The target is a Sphingomonas protein annotated as a Tat (twin-arginine translocation) pathway signal sequence. Its binding site is mostly helical, with hydrophobic side chains lying among charged and polar ones.

Target sequence: MITHTTRRALIGGAGLFAVAGGIAITSQAKGATLPAVDRTAWDQAFKAMTEANRAYDAAEVWYDRADTAGTATDAMYAEYERYGEAQYETTWTLFAIPAPDRMALLWKTEYLFGDHMGANGSSPSWAAHVMEWYMADQRRLLGQEAR

The starting design, a 69-residue minibinder: MEDYSPEVLEALEEAQEELDEIIEEAEEEGDPTDVLEAIFEYIMSQDNPYVRIFAAKQYLRVFRRYFLA

Predicted complex (target, then binder):
């Protein structure tokens, strides 16, 4: 059991496999066919995930103190788990947003292939939708046409 | 080091040889994204979690080498 800061809380709901409903709409930008990268959605989602991560880390500390002291209740555990649900939901919301640049792609890459034991992030069902979203980003941002 | 079973160690040695070949062949094509896609395809073909983790580390190494310079 992983009870430290890296625990993944796979609590019900939409799971890891959010529908990839992205749409590519050509936009006009100053003098170029490519628009200025719209970073608003990514930045907002990244901030939401960052805040949810901090809240979950704090809830883990809070719950661990109660557990160690022998005063933890089922209600406290349920509250702690709601923070895990929020962390999970904000993370997968972020993944559903096309990466605006290579640094965002790096973040997705390290998440999937690095600290969350990358390749095992989706066990035998390694989130087909998440991988489709990721590979679309990778091809778009790293392909020869993008250079 | 980590205390892997002989079966896991053998699987990792085989994976290393296969990945070295995949990377070498893809690098000869001259497009580093082909290397990344080849490693990705390899990962998706493997059921052994130790092999998948090892291959994922190679993916990151290649990504950083070619795209974060």
């Amino acid at each position: 059991m992983i009870t430290h800061t890296t625990r993944r809380a796979l609590i019900g709901g939409a799971g890891l496999f959010a529908v990839a409903g992205g749409i590519a709409i050509t936009s006009q930008a100053k003098g170029a066919t490519l628009p200025a990268v719209d970073r608003t959605a990514w930045d907002q989602a990244f901030k939401a995930m960052t805040e949810a991560n901090r809240a979950y880390d704090a809830a883990e500390v809070w719950y661990d103190r109660a557990d160690t002291a022998g005063t933890a209740t089922d209600a406290m555990y349920a509250e702690y788990e709601r923070y895990g649900e929020a962390q999970y939901e904000t993370t997968w919301t972020l993944f559903a947003i096309p990466a605006p640049d290579r640094m965002a792609l790096l973040w997705k890459t390290e998440y999937l292939f690095g600290d969350h034991m990358g390749a095992n992030g989706s066990s035998p069902s390694w989130a087909a939708h998440v991988m489709e979203w990721y590979m679309a980003d990778q091809r778009r941002l790293l392909g020869q046409e993008a250079r | 080091m980590e205390d892997y079973s002989p079966e896991v160690l053998e699987a990792l040695e085989e994976a290393q040889e296969e990945l070295d070949e995949i990377i070498e062949e893809a690098e000869e094509e001259g497009d580093p994204t082909d290397v990344l896609e080849a490693i990705f395809e390899y990962i998706m073909s493997q059921d052994n979690p130790y092999v998948r983790i090892f291959a994922a580390k190679q993916y990151l190494r290649v990504f950083r080498r070619y795209f974060l310079a």

All structures, gains, losses and ties described here are computed estimates, not measurements. Each step makes replacements in the current lead, the best binder so far.

## Step 1: Phe40Lys, Leu60Ala

Binder Phe40, on helix 2, rests against target Phe113, Met131 and Met135, while Leu60, on helix 3, meets target Thr109, Glu110 and Phe113. As far as predicted binding goes, the pair is strongly detrimental. No reliable pose emerges, plausibly because lysine brings charge into a greasy patch while alanine removes packing.

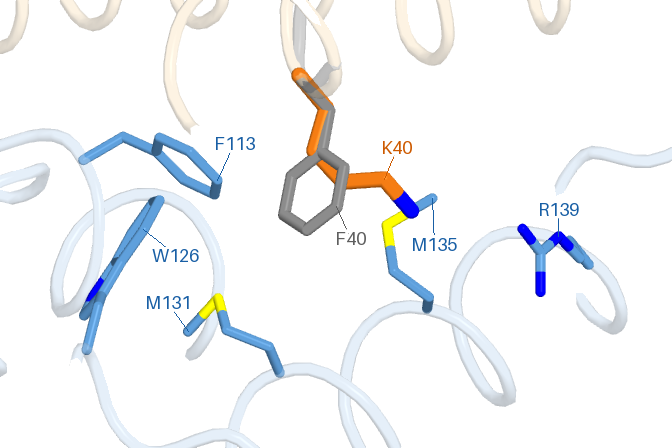
Phe40Lys overlaid on the earlier pose near target Phe113, Met131 and Met135, with the old side chain gray, the new orange and target residues blue. Only one of the repeated predictions is pictured each time, with dashes for its possible hydrogen bonds; the discussion ignores those that don't recur across predictions.

## Step 2: Phe40Leu, Lys57Glu, Arg64His

Phe40 changes along with Lys57, which grazes target Phe113, and Arg64, which forms a salt bridge with target Glu110. The change seems to hurt modelled binding badly. The binder's placement becomes uncertain, so leucine cannot be judged apart from the two charge changes.

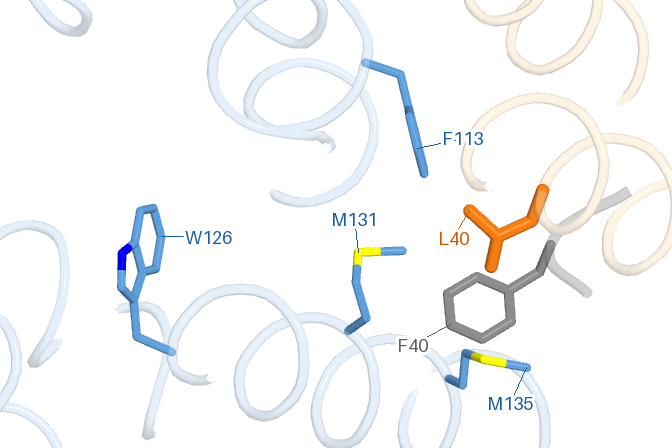
Phe40Leu beside target Phe113, Met131 and Met135.

## Step 3: Phe40Ile

The ring lying against target Phe113 and two methionines gives way to a branched aliphatic side chain. Predicted binding improves, and this variant becomes the current lead. Ile40 keeps target Phe113 and Met135 and trades Met131 for Tyr134. Elsewhere, binder Ala56 reaches target Met117, and Phe67 gains target Arg102 and Leu106 as Leu68 leaves the latter. The smaller side chain may let the helices settle more comfortably.

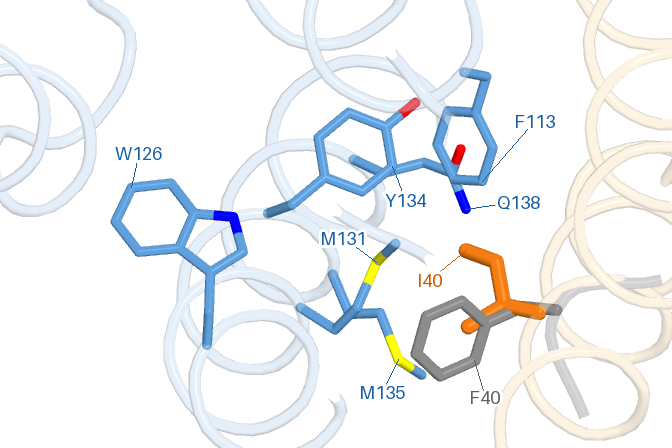
Phe40Ile among target Phe113, Tyr134 and Met135.

## Step 4: Glu37Asp, Ile40Asp, Tyr50His

Glu37 touches target Met135 and pairs with Arg139, Ile40 occupies the hydrophobic patch, and Tyr50 has no lasting contact. These replacements are expected to weaken binding greatly. No dependable complex is found, and the cost of burying a carboxylate at position 40 is a likely cause.

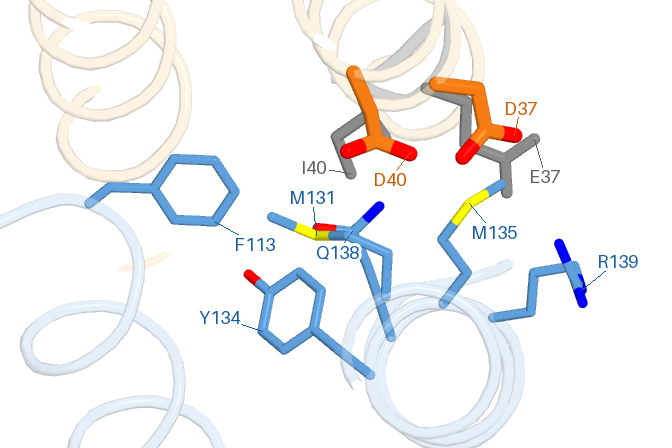
Ile40Asp and Glu37Asp overlaid on the earlier pose, near target Phe113, Met135 and Arg139.

## Step 5: Phe63Met, Tyr66Arg

On helix 3, Phe63 nestles among target Leu105, Leu106, Thr109 and Leu142, whereas Tyr66 has no regular partner. Relative to the current lead, the variant is predicted to bind far worse. Met63 and binder Phe67 both lose target Leu106, suggesting that a flexible chain fills this hollow less well than a ring, though Arg66 may contribute.

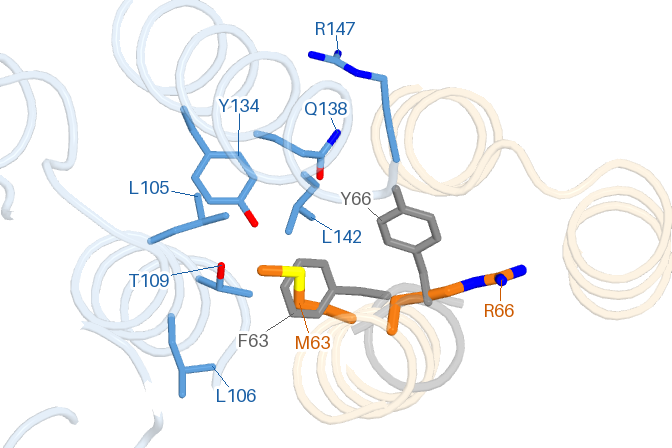
Phe63Met and Tyr66Arg with target Leu105, Leu106, Leu142 and Arg147.

## Step 6: Leu36Gln, Arg52Lys

Leu36 leans on target Gln138, and Arg52 hydrogen-bonds to the backbone of target Gly121. For computed binding, the pair is highly detrimental. No trustworthy pose is available to explain why, although glutamine is more polar than leucine, and lysine offers less reach than arginine.

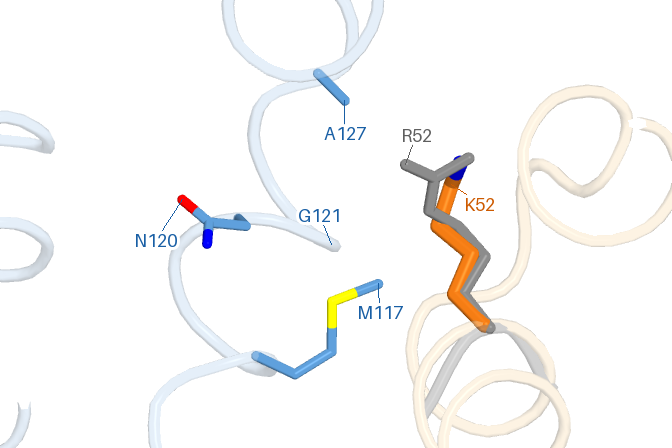
Arg52Lys overlaid on the earlier pose, near target Asn120 and Gly121.

## Step 7: Ala56Val, Leu60Ile, Phe63Tyr

Ala56 touches target Phe113 and Met117, Leu60 also touches Phe113, and Phe63 fills the leucine-lined hollow. The change appears to hurt predicted binding severely. The binder shifts: Tyr63 hydrogen-bonds to the backbone of target Arg102, Ile60 moves onto target Leu106 and Glu110, and Glu37 loses its salt bridge. Accommodating a hydroxyl and two beta-branched side chains may pull the interface out of register.

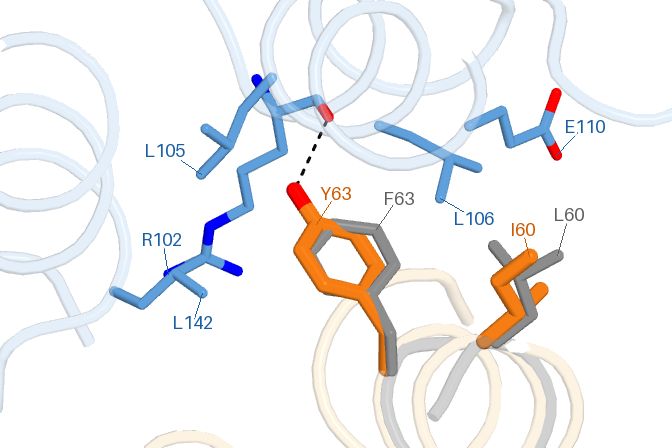
Phe63Tyr and Leu60Ile near target Arg102, Leu106 and Glu110, with the old binder overlaid on the new pose.

## Step 8: Tyr59Asn, Leu60Phe, Phe67Tyr

Tyr59 lies against target Thr109, Phe113 and Tyr134 and hydrogen-bonds to Tyr134 and Gln138. Leu60 meets target Phe113, and Phe67 covers target Arg102 and Leu106. The trio is expected to weaken binding sharply. No convincing pose remains, perhaps because asparagine is too short to do tyrosine's double job of packing and hydrogen bonding.

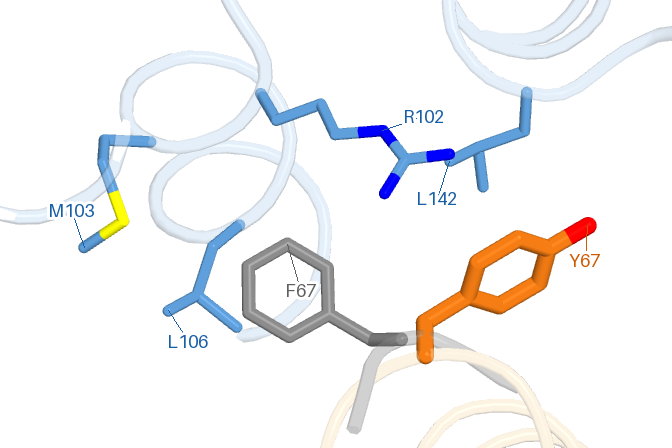
Phe67Tyr overlaid on the earlier pose, near target Arg102 and Leu106.

## Step 9: Ile40Phe, Tyr66Phe

Ile40, against target Phe113, Tyr134 and Met135, reverts to phenylalanine, while the uninvolved Tyr66 drops its hydroxyl. Relative to the current lead, the modelled variant probably binds worse. Phe40 touches only target Met131 and Met135, which supports the idea that isoleucine fits this patch better.

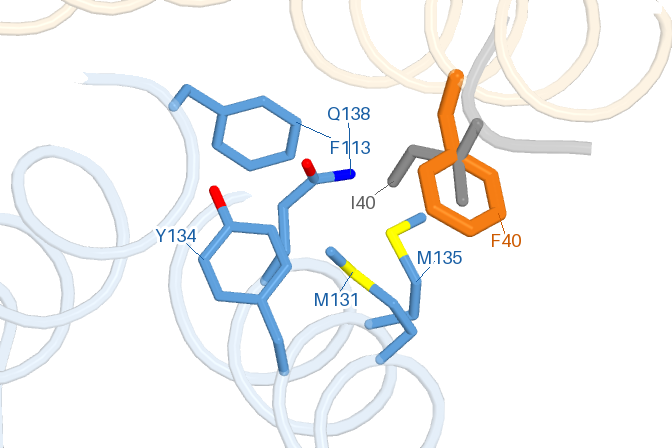
Ile40Phe among target Phe113, Met131, Tyr134 and Met135.

## Step 10: Phe63Leu

Only the ring amid target Leu105, Leu106, Thr109 and Leu142 is replaced. In terms of predicted binding, Phe63Leu is very detrimental. Leu63 retains just Thr109, and binder Phe67 loses target Arg102 and Leu106. Hydrophobicity alone seems insufficient here: the hollow apparently needs the ring's size and shape.

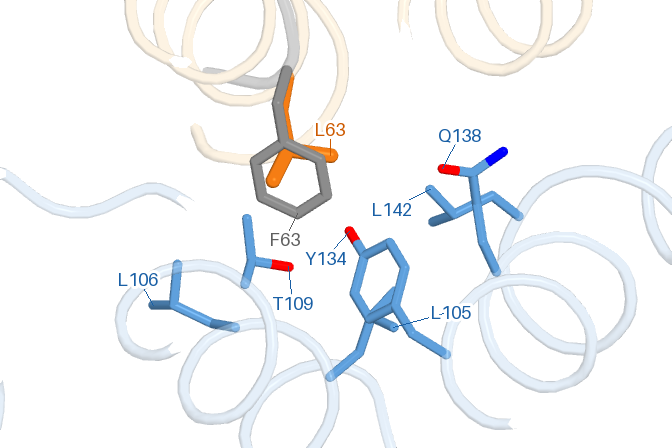
Phe63Leu with target Leu105, Leu106, Thr109 and Leu142.

## Step 11: Ala56Leu, Tyr59Val, Phe63Ser

Ala56 and Tyr59 both contact target Phe113, and Phe63 sits among the target's leucines. The change seems to hurt computed binding greatly. The binder finds no clear placement, plausibly because helix 3 gives up two central rings at once.

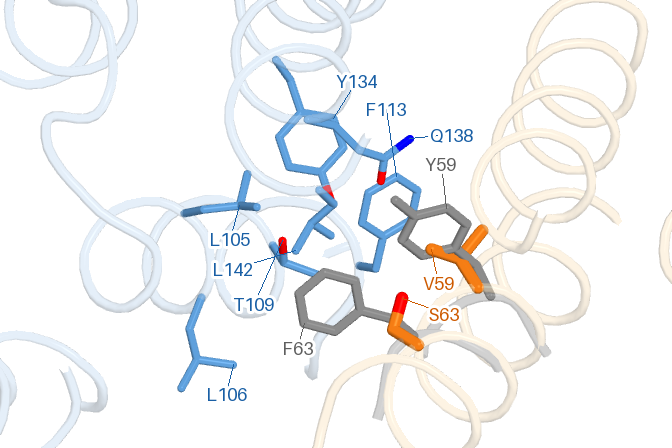
Phe63Ser and Tyr59Val overlaid on the earlier pose, near target Leu106, Phe113 and Tyr134.

## Step 12: Glu37Asp, Ile53Lys, Phe67Leu

Glu37 meets target Met135 and Arg139, Ile53 touches target Gly118, and Phe67 covers target Arg102 and Leu106. Modelled binding improves, and all three replacements are carried forward. Asp37 keeps the salt bridge and adds a hydrogen bond to target Gln138, binder Thr33 gains target Arg139, and Lys53 and Leu67 retain their predecessors' partners. The shorter acid may fit this polar edge better, but its contribution is not isolated.

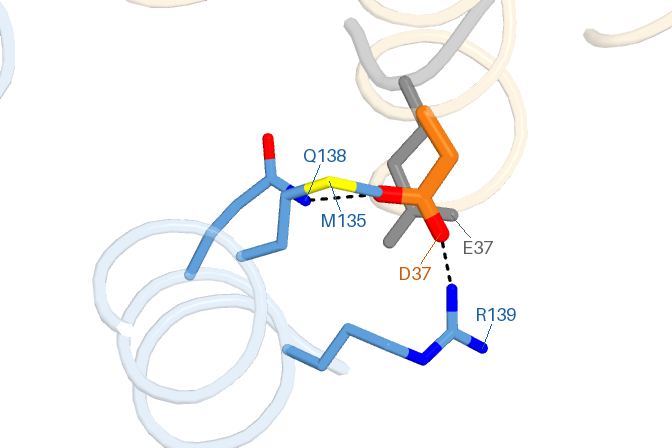
Glu37Asp beside target Met135, Gln138 and Arg139.

## Step 13: Asp37Glu, Ile43Ala, Leu60Ala

Asp37 bonds to target Gln138 and Arg139. Ile43 and Leu60 both touch target Phe113, with Leu60 also reaching Thr109 and Glu110. These replacements are expected to weaken binding substantially. The pose moves, Glu37 only brushes target Gln138, and Ala60 keeps only Glu110. Trimming the side chains around target Phe113 may remove support that positions the binder.

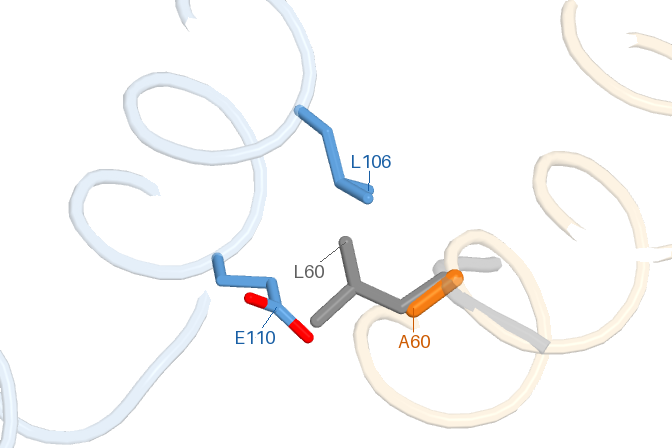
Leu60Ala near target Leu106 and Glu110, with the old binder overlaid on the new pose.

## Step 14: Asp31Ser, Ala56Tyr

Asp31, in a binder loop, touches target Gln144, and Ala56 faces target Phe113. Relative to the current lead, the pair is predicted to bind much worse. Ser31 has no stable contact, while Tyr56 keeps target Phe113 and adds Gly118. The contacts leave the size of the drop unexplained; crowding or the lost charge could be responsible.

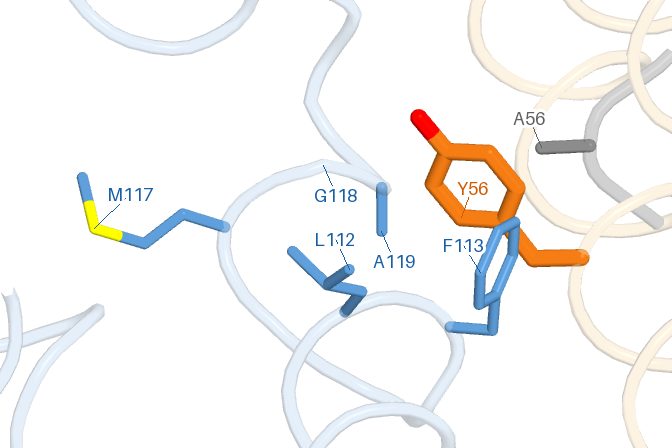
Ala56Tyr beside target Phe113, Met117 and Gly118.

## Step 15: Thr33Ala, Arg64Tyr

Thr33 touches target Gln138, Arg139 and Leu142, hydrogen-bonding to the arginine, and Arg64 pairs with target Glu110. As far as predicted binding goes, the combination is beneficial, and it becomes the current lead. Ala33 keeps only Arg139. Tyr64 exchanges the salt bridge for a hydrogen bond to Glu110 and rests on target Leu106. That added packing may outweigh the losses, though either replacement could drive the gain.

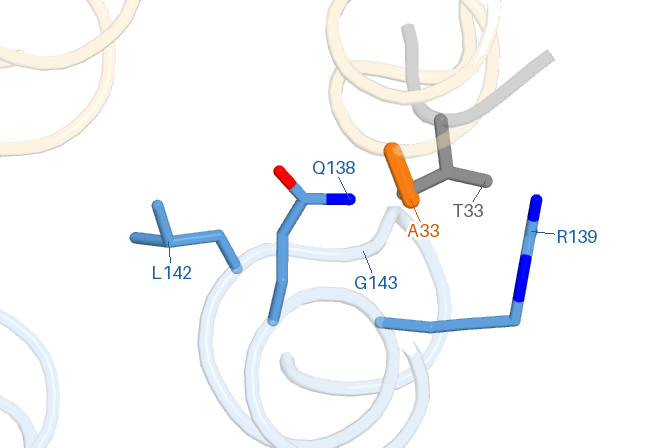
Thr33Ala near target Gln138, Arg139 and Leu142.

## Step 16: Glu24Ala

Glu24, on helix 1, makes no lasting target contact. The change seems to do essentially nothing to modelled binding and is not kept. Ala24 also stays clear of the target, and a new hydrogen bond from binder Tyr66's backbone to target Arg147 brings no evident benefit.

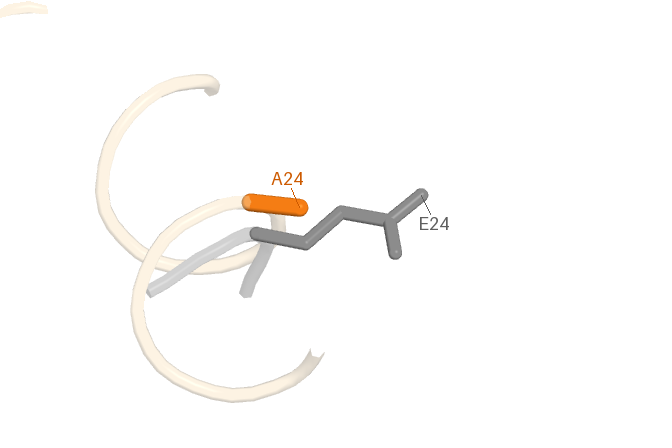
Glu24Ala, with no target residue near enough to draw.

## Step 17: Gln16Glu, Glu28Lys, Glu41Asp

Gln16 and Glu28 on helix 1 and Glu41 on helix 2 all lack steady target partners. Predicted binding stays about the same, so the current lead stands. The new side chains also remain out of contact, which probably explains their tolerance, although binder Leu60 regains target Glu110.

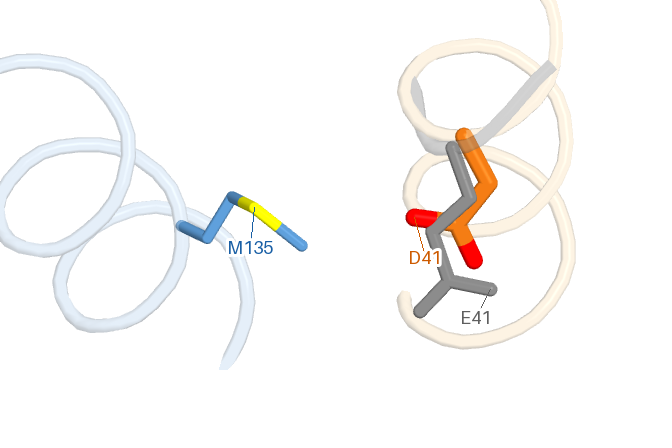
Glu41Asp near target Met135.

## The resulting design

The best design comes from step 15 and is predicted to bind far better than the start. It carries Thr33Ala, Glu37Asp, Phe40Ile, Ile53Lys, Arg64Tyr and Phe67Leu.

Final sequence: MEDYSPEVLEALEEAQEELDEIIEEAEEEGDPADVLDAIIEYIMSQDNPYVRKFAAKQYLRVFYRYLLA

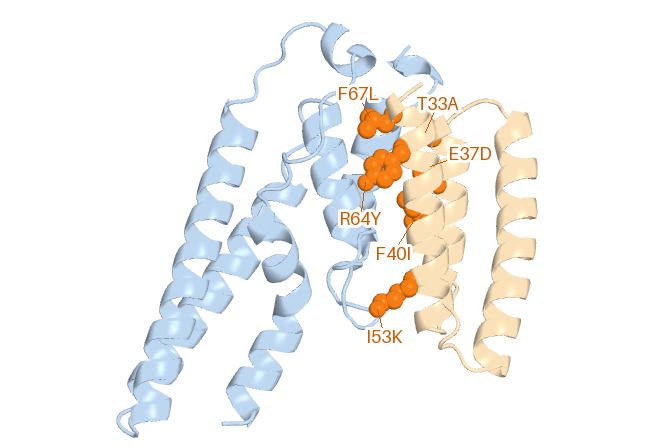
The final complex, with the target pale blue, the binder pale orange and side chains that differ from the start as orange spheres.

The predictions favor a closely fitted hydrophobic face on binder helices 2 and 3. The clearest preferences are isoleucine over phenylalanine at position 40, against target Phe113, Tyr134 and Met135, and phenylalanine at 63, among the target's leucines. Combined replacements more tentatively support Tyr59 for packing and hydrogen bonds, Leu36 against target Gln138, and Ile43, Leu60 and a small Ala56 around target Phe113.

At the edges, the favored design offers Asp31, Asp34 and Asp37 to target Arg139, and Tyr64 to target Leu106 and Glu110. The predictions argue against charge at position 40, bulk at 56 and smaller side chains at 59, 60 or 63, and they show little to gain at the helix 1 positions tried.